Antibody edits at a helix and strand of a DsrE family protein

An aspartate near the end of a helix marked this site, offering a binder both its carboxylate and its exposed backbone. Beside it lay a patch of hydrophobic side chains and a short strand. The target was a DsrE family protein from Actinomycetota, possibly a single domain of it, and the binder was an antibody Fv. All structures were predicted, and every effect described here came from a computed assessment of the interface, with nothing measured.

Target sequence: MKILYLGITGASDPTRASIPLHVAANGSVEAGQECAVVLAGDATELVSRETAERVEGVGVPPAKELFQKLLDHQVPVYV

Starting design: VH: QVQLVQSGAEVKKPGASVKVSCKASGYTAISSSVSWVRQAPGQGIEWMGWIYDFLDTANYAQKVQGRVTMTTDRSTSTAYMDLRSLRSDDTAVYYCARDPTIPSLGNPHLPYKLVWGQGTTVTVSS VL: DVVMTQSPLSLPVTLGQPASISCRSSQSPVHSNGNTFRNWFQQRPGQSPRRLIYKLSNRASGVPDRFSGSGSGTDFTLKISRVEAEDVGFYYCMQRQPSSITFGGGTKVEIK

The predicted pose of the binder on its target:
Amino acid sequence: MKILYLGITGASDPTRASIPLHVAANGSVEAGQECAVVLAGDATELVSRETAERVEGVGVPPAKELFQKLLDHQVPVYV
Amino acid sequence: QVQLVQSGAEVKKPGASVKVSCKASGYTAISSSVSWVRQAPGQGIEWMGWIYDFLDTANYAQKVQGRVTMTTDRSTSTAYMDLRSLRSDDTAVYYCARDPTIPSLGNPHLPYKLVWGQGTTVTVSS
Amino acid sequence: DVVMTQSPLSLPVTLGQPASISCRSSQSPVHSNGNTFRNWFQQRPGQSPRRLIYKLSNRASGVPDRFSGSGSGTDFTLKISRVEAEDVGFYYCMQRQPSSITFGGGTKVEIK
């Protein structure tokens, strides 16, 4: 079974922006669950070096770290 | 068609540094994640690292960790591998490659093949 | 660090005969998708390497069907069903881990 995560929140709410990335990277990947992430709406701004470096939510890892883990484990990220 | 063109051969002394460039032409400039390998004379292939263009972050081989830095310049579609504190056993042909098994962000899944640069000979001798 | 042990180091073969090259990794894949991380490369003399097999058993585009890959656990194998003169060269196994790549030491295939 494959899981598709949808992110729609941008950098204005760093915690909400990070949640889909976090559950994919630290939930599905860690459980051996195949998944993908779609970034739409305001979340598309997260796909820039400048934005990814500055986004860090409360109680979740920094977005840059989450993106790297997704890439390392070959989780597709669609924009 | 995608091409990777590397900088020219280098002769260095032990203790020096070398920075090899790898320029992409064609459609790949936006989504280039780049892997670097080397092959010493008469030896097999040794992986050195790969860099994710999007995040400017890299994974390095343990053997060269601390001596290598990989970077990209999106404005020129060029990747760089900087190897410091050179030793004679760093003598090799260095290759960059765009490997479809190394993902990138922000691009649709475009079909492409594994593409290698032409190689850059680095000779380290006293 | 993952260690890849590739055998044999030298493989002289007769034209038209089968050849088999094996590779053993020091780490088994952790997830059921471990097969997605195993590849075989060919390097003809004076040329850059090319991918023959990806995801353990899938032939890359343009690779003849005489090449096949298989394996399980820590072991995987490249087979050439009928060696042709153009198959001379070096063969390398490769395994990708999430943050690293390891190549085997190589096998020289030559016609005896």

Antibody residues carry H: or L: for the heavy or light chain, and target residues have no prefix. Numbering is sequential along each chain and follows no antibody scheme. In the starting model, CDR-H2 lay against the helical face running from Lys64 to that aspartate, Asp72, while the light chain met Asp72, His73 and Gln74. Each round tested an edit against the parent sequence, meaning the best design up to that point.

The first round tried H:Y52K in CDR-H2, which was predicted to be severely damaging. H:Tyr52 had rested against Leu71 and Asp72, hydrogen bonding to their backbone and to the Asp72 side chain. The lysine variant could not be placed reliably, so there were no new contacts to read. A lysine beside an aspartate looks reasonable, but a flexible charged chain probably could not stand in for a flat ring and its hydroxyl. The parent kept its tyrosine.

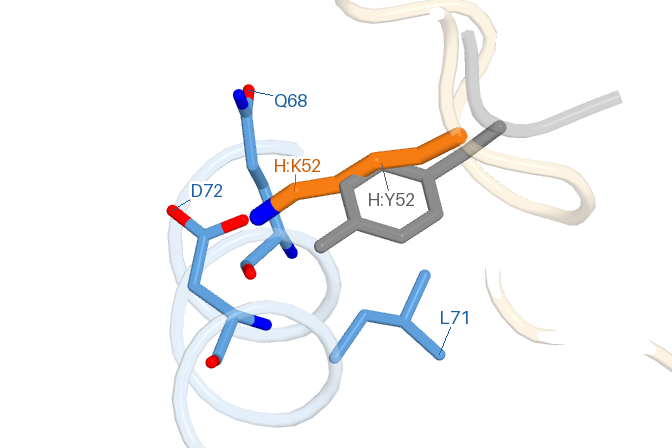
H:Y52K near Gln68, Leu71 and Asp72, with the variant laid onto the earlier pose, the old side chain gray, the new one orange and target residues blue. Here and below, any dashes link polar atoms that lie close in one sampled model; the description keeps to bonds found in a majority of the models.

H:D56Y, further along the same loop, was predicted to be harmless but no improvement. H:Asp56 had lain against Arg49, and the tyrosine did likewise. Arginine can pair with an acid or stack with an aromatic ring, which may be why such different residues served equally. The edit was not kept.

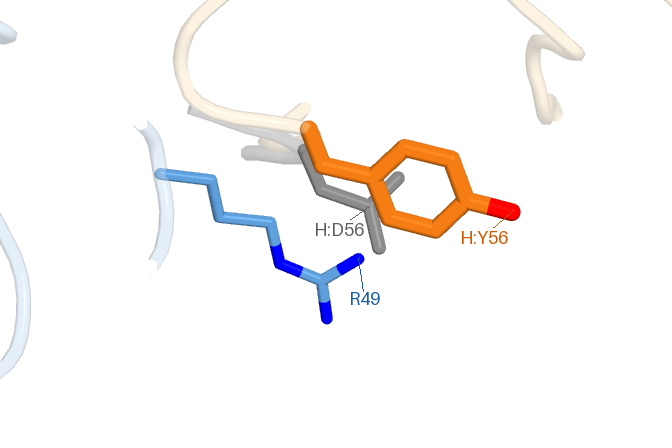
H:D56Y beside Arg49.

Next came H:D99E in CDR-H3, and it came out ahead in the prediction. Neither acid made a persistent contact with the target. The gains appeared elsewhere: H:Ile30 reached Val79, H:Thr101 settled against Leu71, and the framework residue H:Thr72 hydrogen bonded to Arg49. The extra methylene may have shifted the loop from its base, although the contacts did not reveal how. H:Glu99 entered the parent sequence.

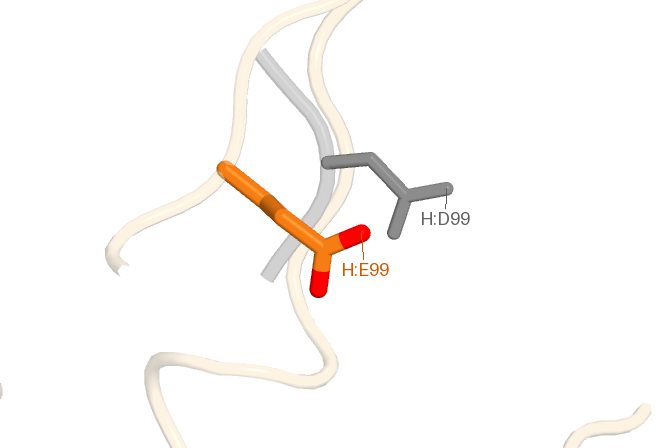
H:D99E, with the old binder laid onto the new pose and no target residue close enough to be drawn.

Also in CDR-H3, H:S104P was predicted to stabilize the complex. Serine and proline alike only grazed Tyr78 and Val79. Elsewhere, H:Phe54 made contact with Ala52, while H:Ile30 lost its hold on Val79. Proline restricts the backbone and might have steadied the loop, but nothing at the position itself accounted for the gain. The proline was carried forward.

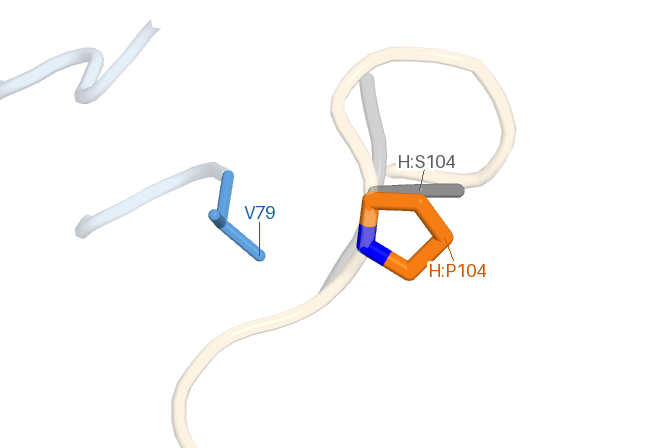
H:S104P next to Val79.

With H:P108T, later in that loop, the prediction stayed about level. H:Pro108 had leaned on the Tyr78 side chain, whereas threonine scarcely reached it. Meanwhile Gln68 gained a contact with H:Tyr52 and a hydrogen bond from H:Thr57. Either these changes offset each other or none mattered much, and the proline stayed.

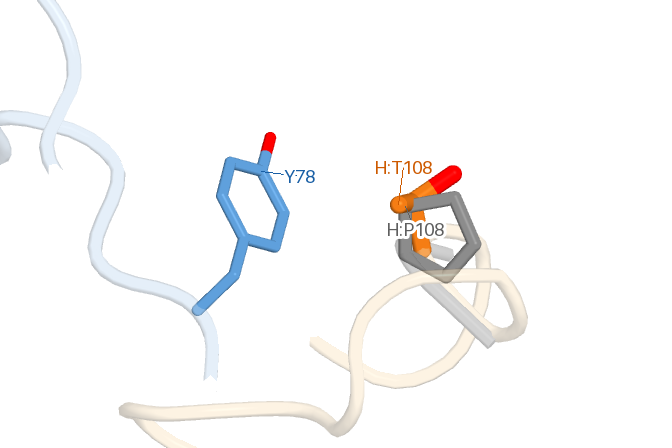
H:P108T beside Tyr78.

The following round, H:T57S in CDR-H2, was predicted to be tolerated, without benefit. Threonine had nestled against Lys64 and Gln68. Serine, lacking the methyl group, hydrogen bonded to Gln68 instead, and the backbone of H:Leu55 bonded to Lys64. Trading some packing for polar contacts seemed an even exchange next to these polar side chains, and the parent was unchanged.

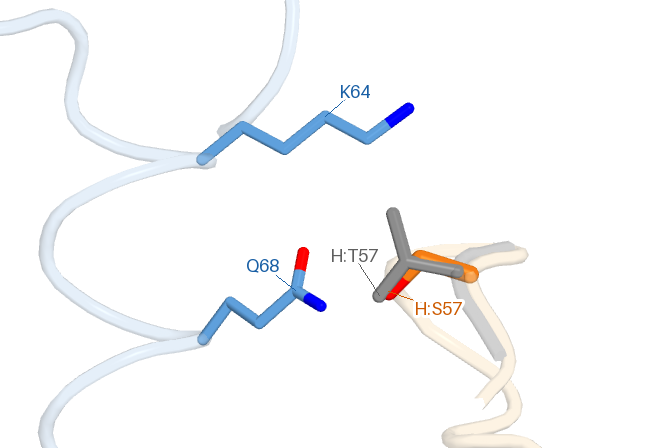
H:T57S with Lys64 and Gln68.

In CDR-L3, L:R96Y came out far behind in the prediction. L:Arg96 had hydrogen bonded to the backbone of Leu71 and Asp72 and lain along Gln74. Tyrosine kept the bond to Asp72 and sat against Asp72 and Gln74, but lost the bond to Leu71. Further off, H:Thr57 bonded to Gln68 and H:Arg74 drew away from Arg49. The C-terminal end of a helix exposes carbonyl oxygens and tends to favor positive charge, so a guanidinium group probably capped it in a way that a single neutral hydroxyl could not. Arginine was retained.

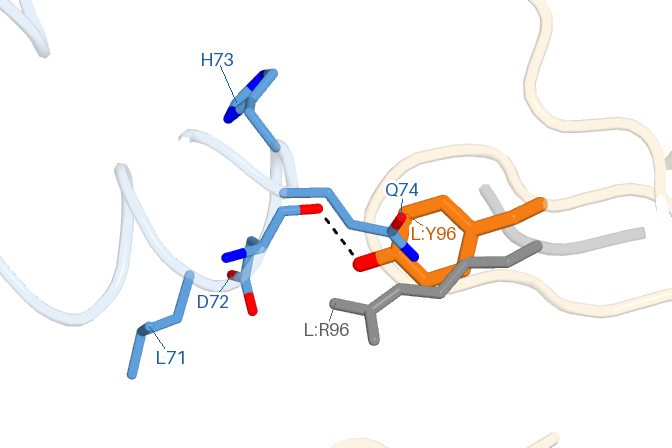
L:R96Y among Leu71, Asp72, His73 and Gln74.

Back in CDR-H3, H:P103V was predicted to strengthen binding. H:Pro103 had touched Tyr78 and formed a main-chain hydrogen bond with Val79. Valine preserved both interactions and added main-chain bonding to Val77. Proline has no amide hydrogen to donate, while valine has one and favors an extended backbone, so the loop plausibly paired better with the target's strand.

The rest of the interface shifted too. H:Ile30 regained Val79, H:Tyr52 met Gln68 and the H:Phe54 backbone bonded to Arg49. Against that, H:Thr57 lost its packing with Gln68, and the hydrogen bonds from H:Asn59 to Asp72 and from H:Thr72 to Arg49 disappeared. H:Val103 joined the parent sequence.

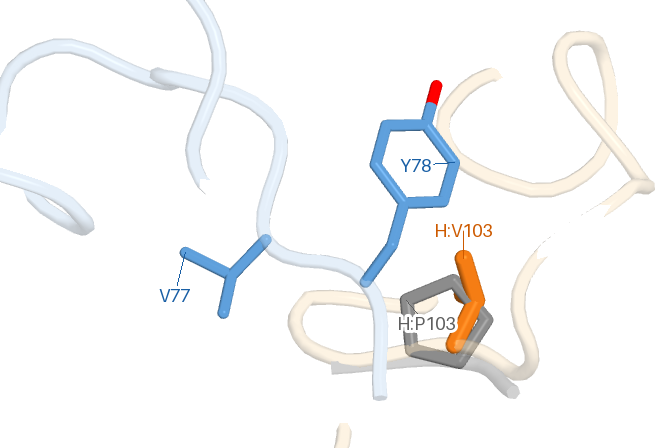
H:P103V alongside Val77 and Tyr78.

L:H31W in CDR-L1 was predicted to be neutral. The histidine had hydrogen bonded to the Glu30 backbone and rested against Glu30 and Gly32. Tryptophan gave up those contacts and lay against His73 instead. The larger ring apparently recovered about as much as it lost, and it was not adopted.

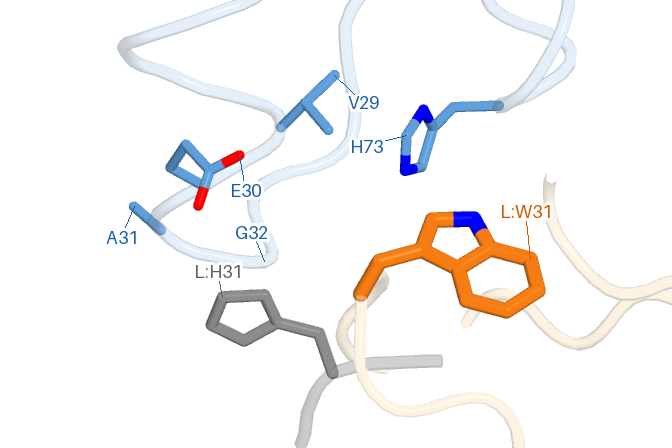
L:H31W near Val29, Glu30, Ala31, Gly32 and His73.

The reversion H:P104S made no real difference to the prediction. As before, either residue only brushed Tyr78 and Val79. The earlier advantage of proline thus did not reappear with valine as its neighbor, suggesting that it depended on the surrounding loop sequence and was no fixed preference of the target. H:Pro104 remained by default.

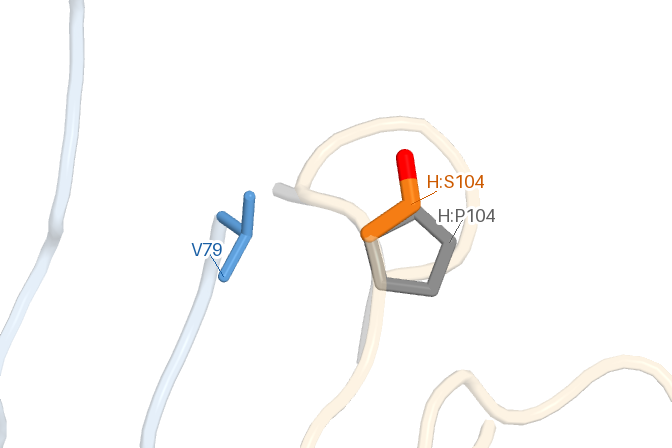
H:P104S next to Val79.

H:Y52V returned to CDR-H2 and was predicted to weaken binding. The tyrosine by then covered Gln68, Leu71 and Asp72, with its hydrogen bonds intact. Valine made none of those bonds and hardly reached the helix. Its neighbors loosened as well, with H:Phe54 leaving Arg49 and Ala52, and H:Leu55 leaving Leu71. New contacts from H:Thr57 to Gln68, H:Glu99 to Gln74 and H:Ile102 to Leu71 did not compensate. Taken with the lysine result, this suggested that the position needed the reach, flat surface and hydroxyl of tyrosine, which stayed.

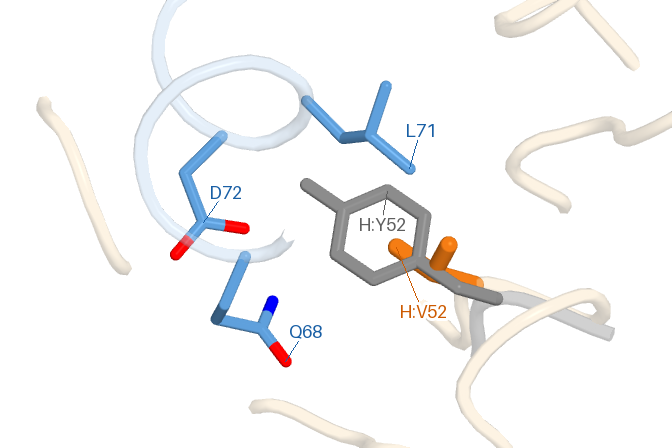
H:Y52V facing Gln68, Leu71 and Asp72.

The CDR-L1 edit L:F37L was predicted to be tolerated, finishing about even with the parent. L:Phe37 had lain against His73 and Gln74, and the smaller leucine kept only a faint contact with Gln74. The ring's contribution on this polar surface therefore seemed modest. Phenylalanine was left in place.

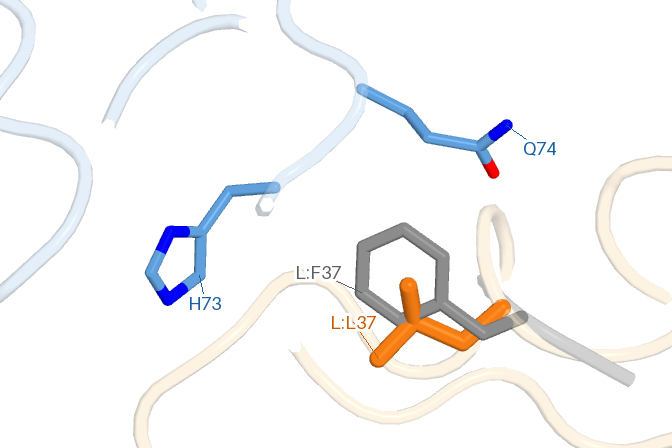
L:F37L beside His73 and Gln74.

For H:N107D in CDR-H3, the prediction was essentially unchanged. Asparagine had no lasting contact with the target, and aspartate only skimmed Tyr78, while H:Leu105 lost its contact with Val38. The added charge found no evident partner, and the edit was set aside.

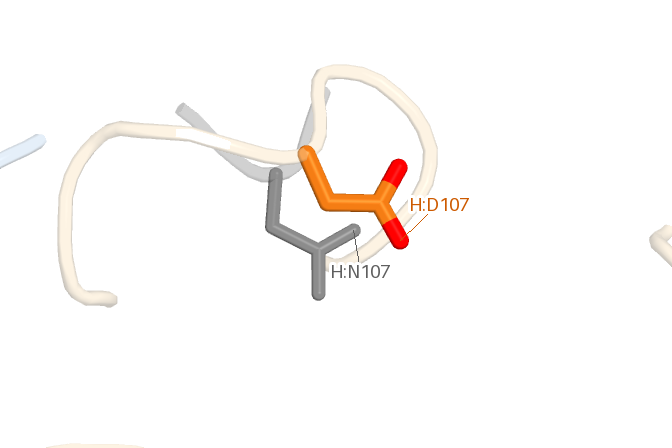
H:N107D, with no target residue close enough to be drawn.

L:R96S in CDR-L3 was predicted to be harmful. Serine hydrogen bonded to Gln74, and H:Tyr112 gained a bond to the Gln74 backbone, but arginine's bonds to the backbone of Leu71 and Asp72 were gone. Like tyrosine, serine lacked the charge and the spread of donors that seemed to suit the helix end. The contacts did not explain why it cost less than tyrosine had. The parent again kept arginine.

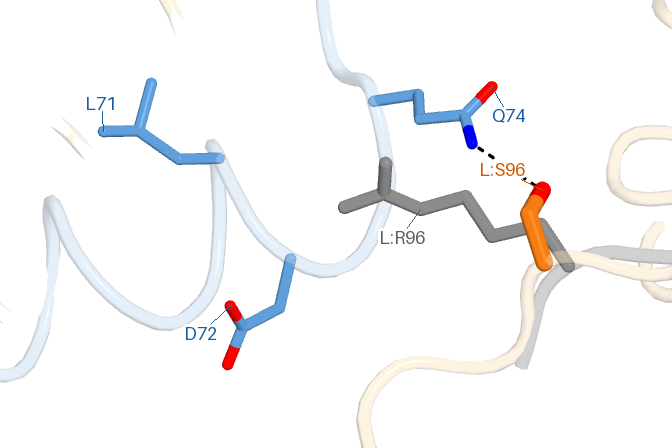
L:R96S with Leu71, Asp72 and Gln74.

H:V103L in CDR-H3 came out behind in the prediction. Leucine made the same main-chain bonds to Val77 and Val79 and the same contact with Tyr78, so the contacts gave no reason for the loss. One possibility is that the compact, beta-branched valine held a strand shape more readily. If so, a free amide was only part of its advantage over proline. Valine was retained.

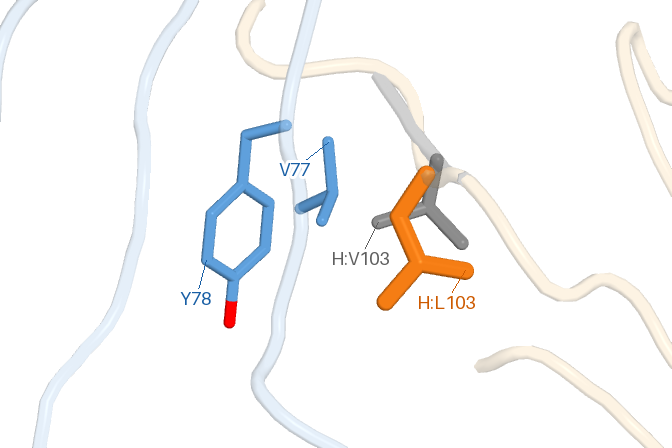
H:V103L alongside Val77 and Tyr78.

The best design overall carried H:D99E, H:P103V and H:S104P, all in CDR-H3. It came out far ahead of the starting design in the prediction, with a confidently modelled interface.

Final design: VH: QVQLVQSGAEVKKPGASVKVSCKASGYTAISSSVSWVRQAPGQGIEWMGWIYDFLDTANYAQKVQGRVTMTTDRSTSTAYMDLRSLRSDDTAVYYCAREPTIVPLGNPHLPYKLVWGQGTTVTVSS VL: DVVMTQSPLSLPVTLGQPASISCRSSQSPVHSNGNTFRNWFQQRPGQSPRRLIYKLSNRASGVPDRFSGSGSGTDFTLKISRVEAEDVGFYYCMQRQPSSITFGGGTKVEIK

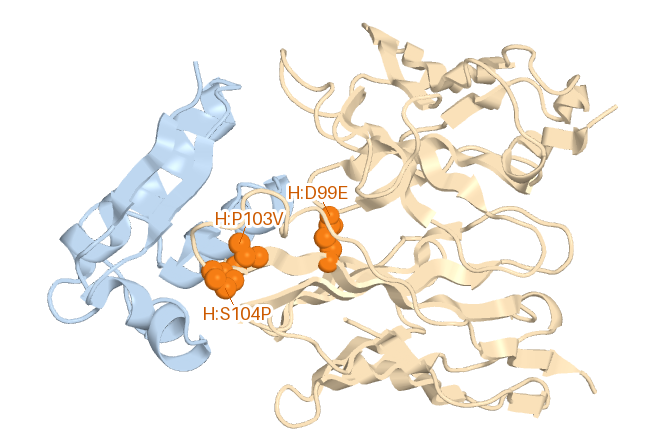
The whole final complex, with the target pale blue, the binder pale orange and the side chains that differ from the start as orange spheres.

The predictions favored a binder that held both the helix end and the strand. At Leu71 and Asp72, they favored tyrosine at H:52, combining ring packing with hydrogen bonds, and arginine at L:96, donating to the exposed backbone. Along Val77 to Val79, they favored main-chain pairing through H:Val103 and H:Leu105, with valine the best residue tried at H:103. Glutamate at H:99 seemed to help indirectly, while proline at H:104 was dispensable in the final loop. H:Phe54, H:Leu55 and H:Ile102 covered the hydrophobic surface around Val47, Phe67, Leu71 and Val77, although they were never varied.

Positions H:56, H:57, H:107, H:108, L:31 and L:37 each accepted the one alternative tried, without gain. What the predictions argued against was lysine or valine at H:52, tyrosine or serine at L:96, and proline or leucine in place of valine at H:103.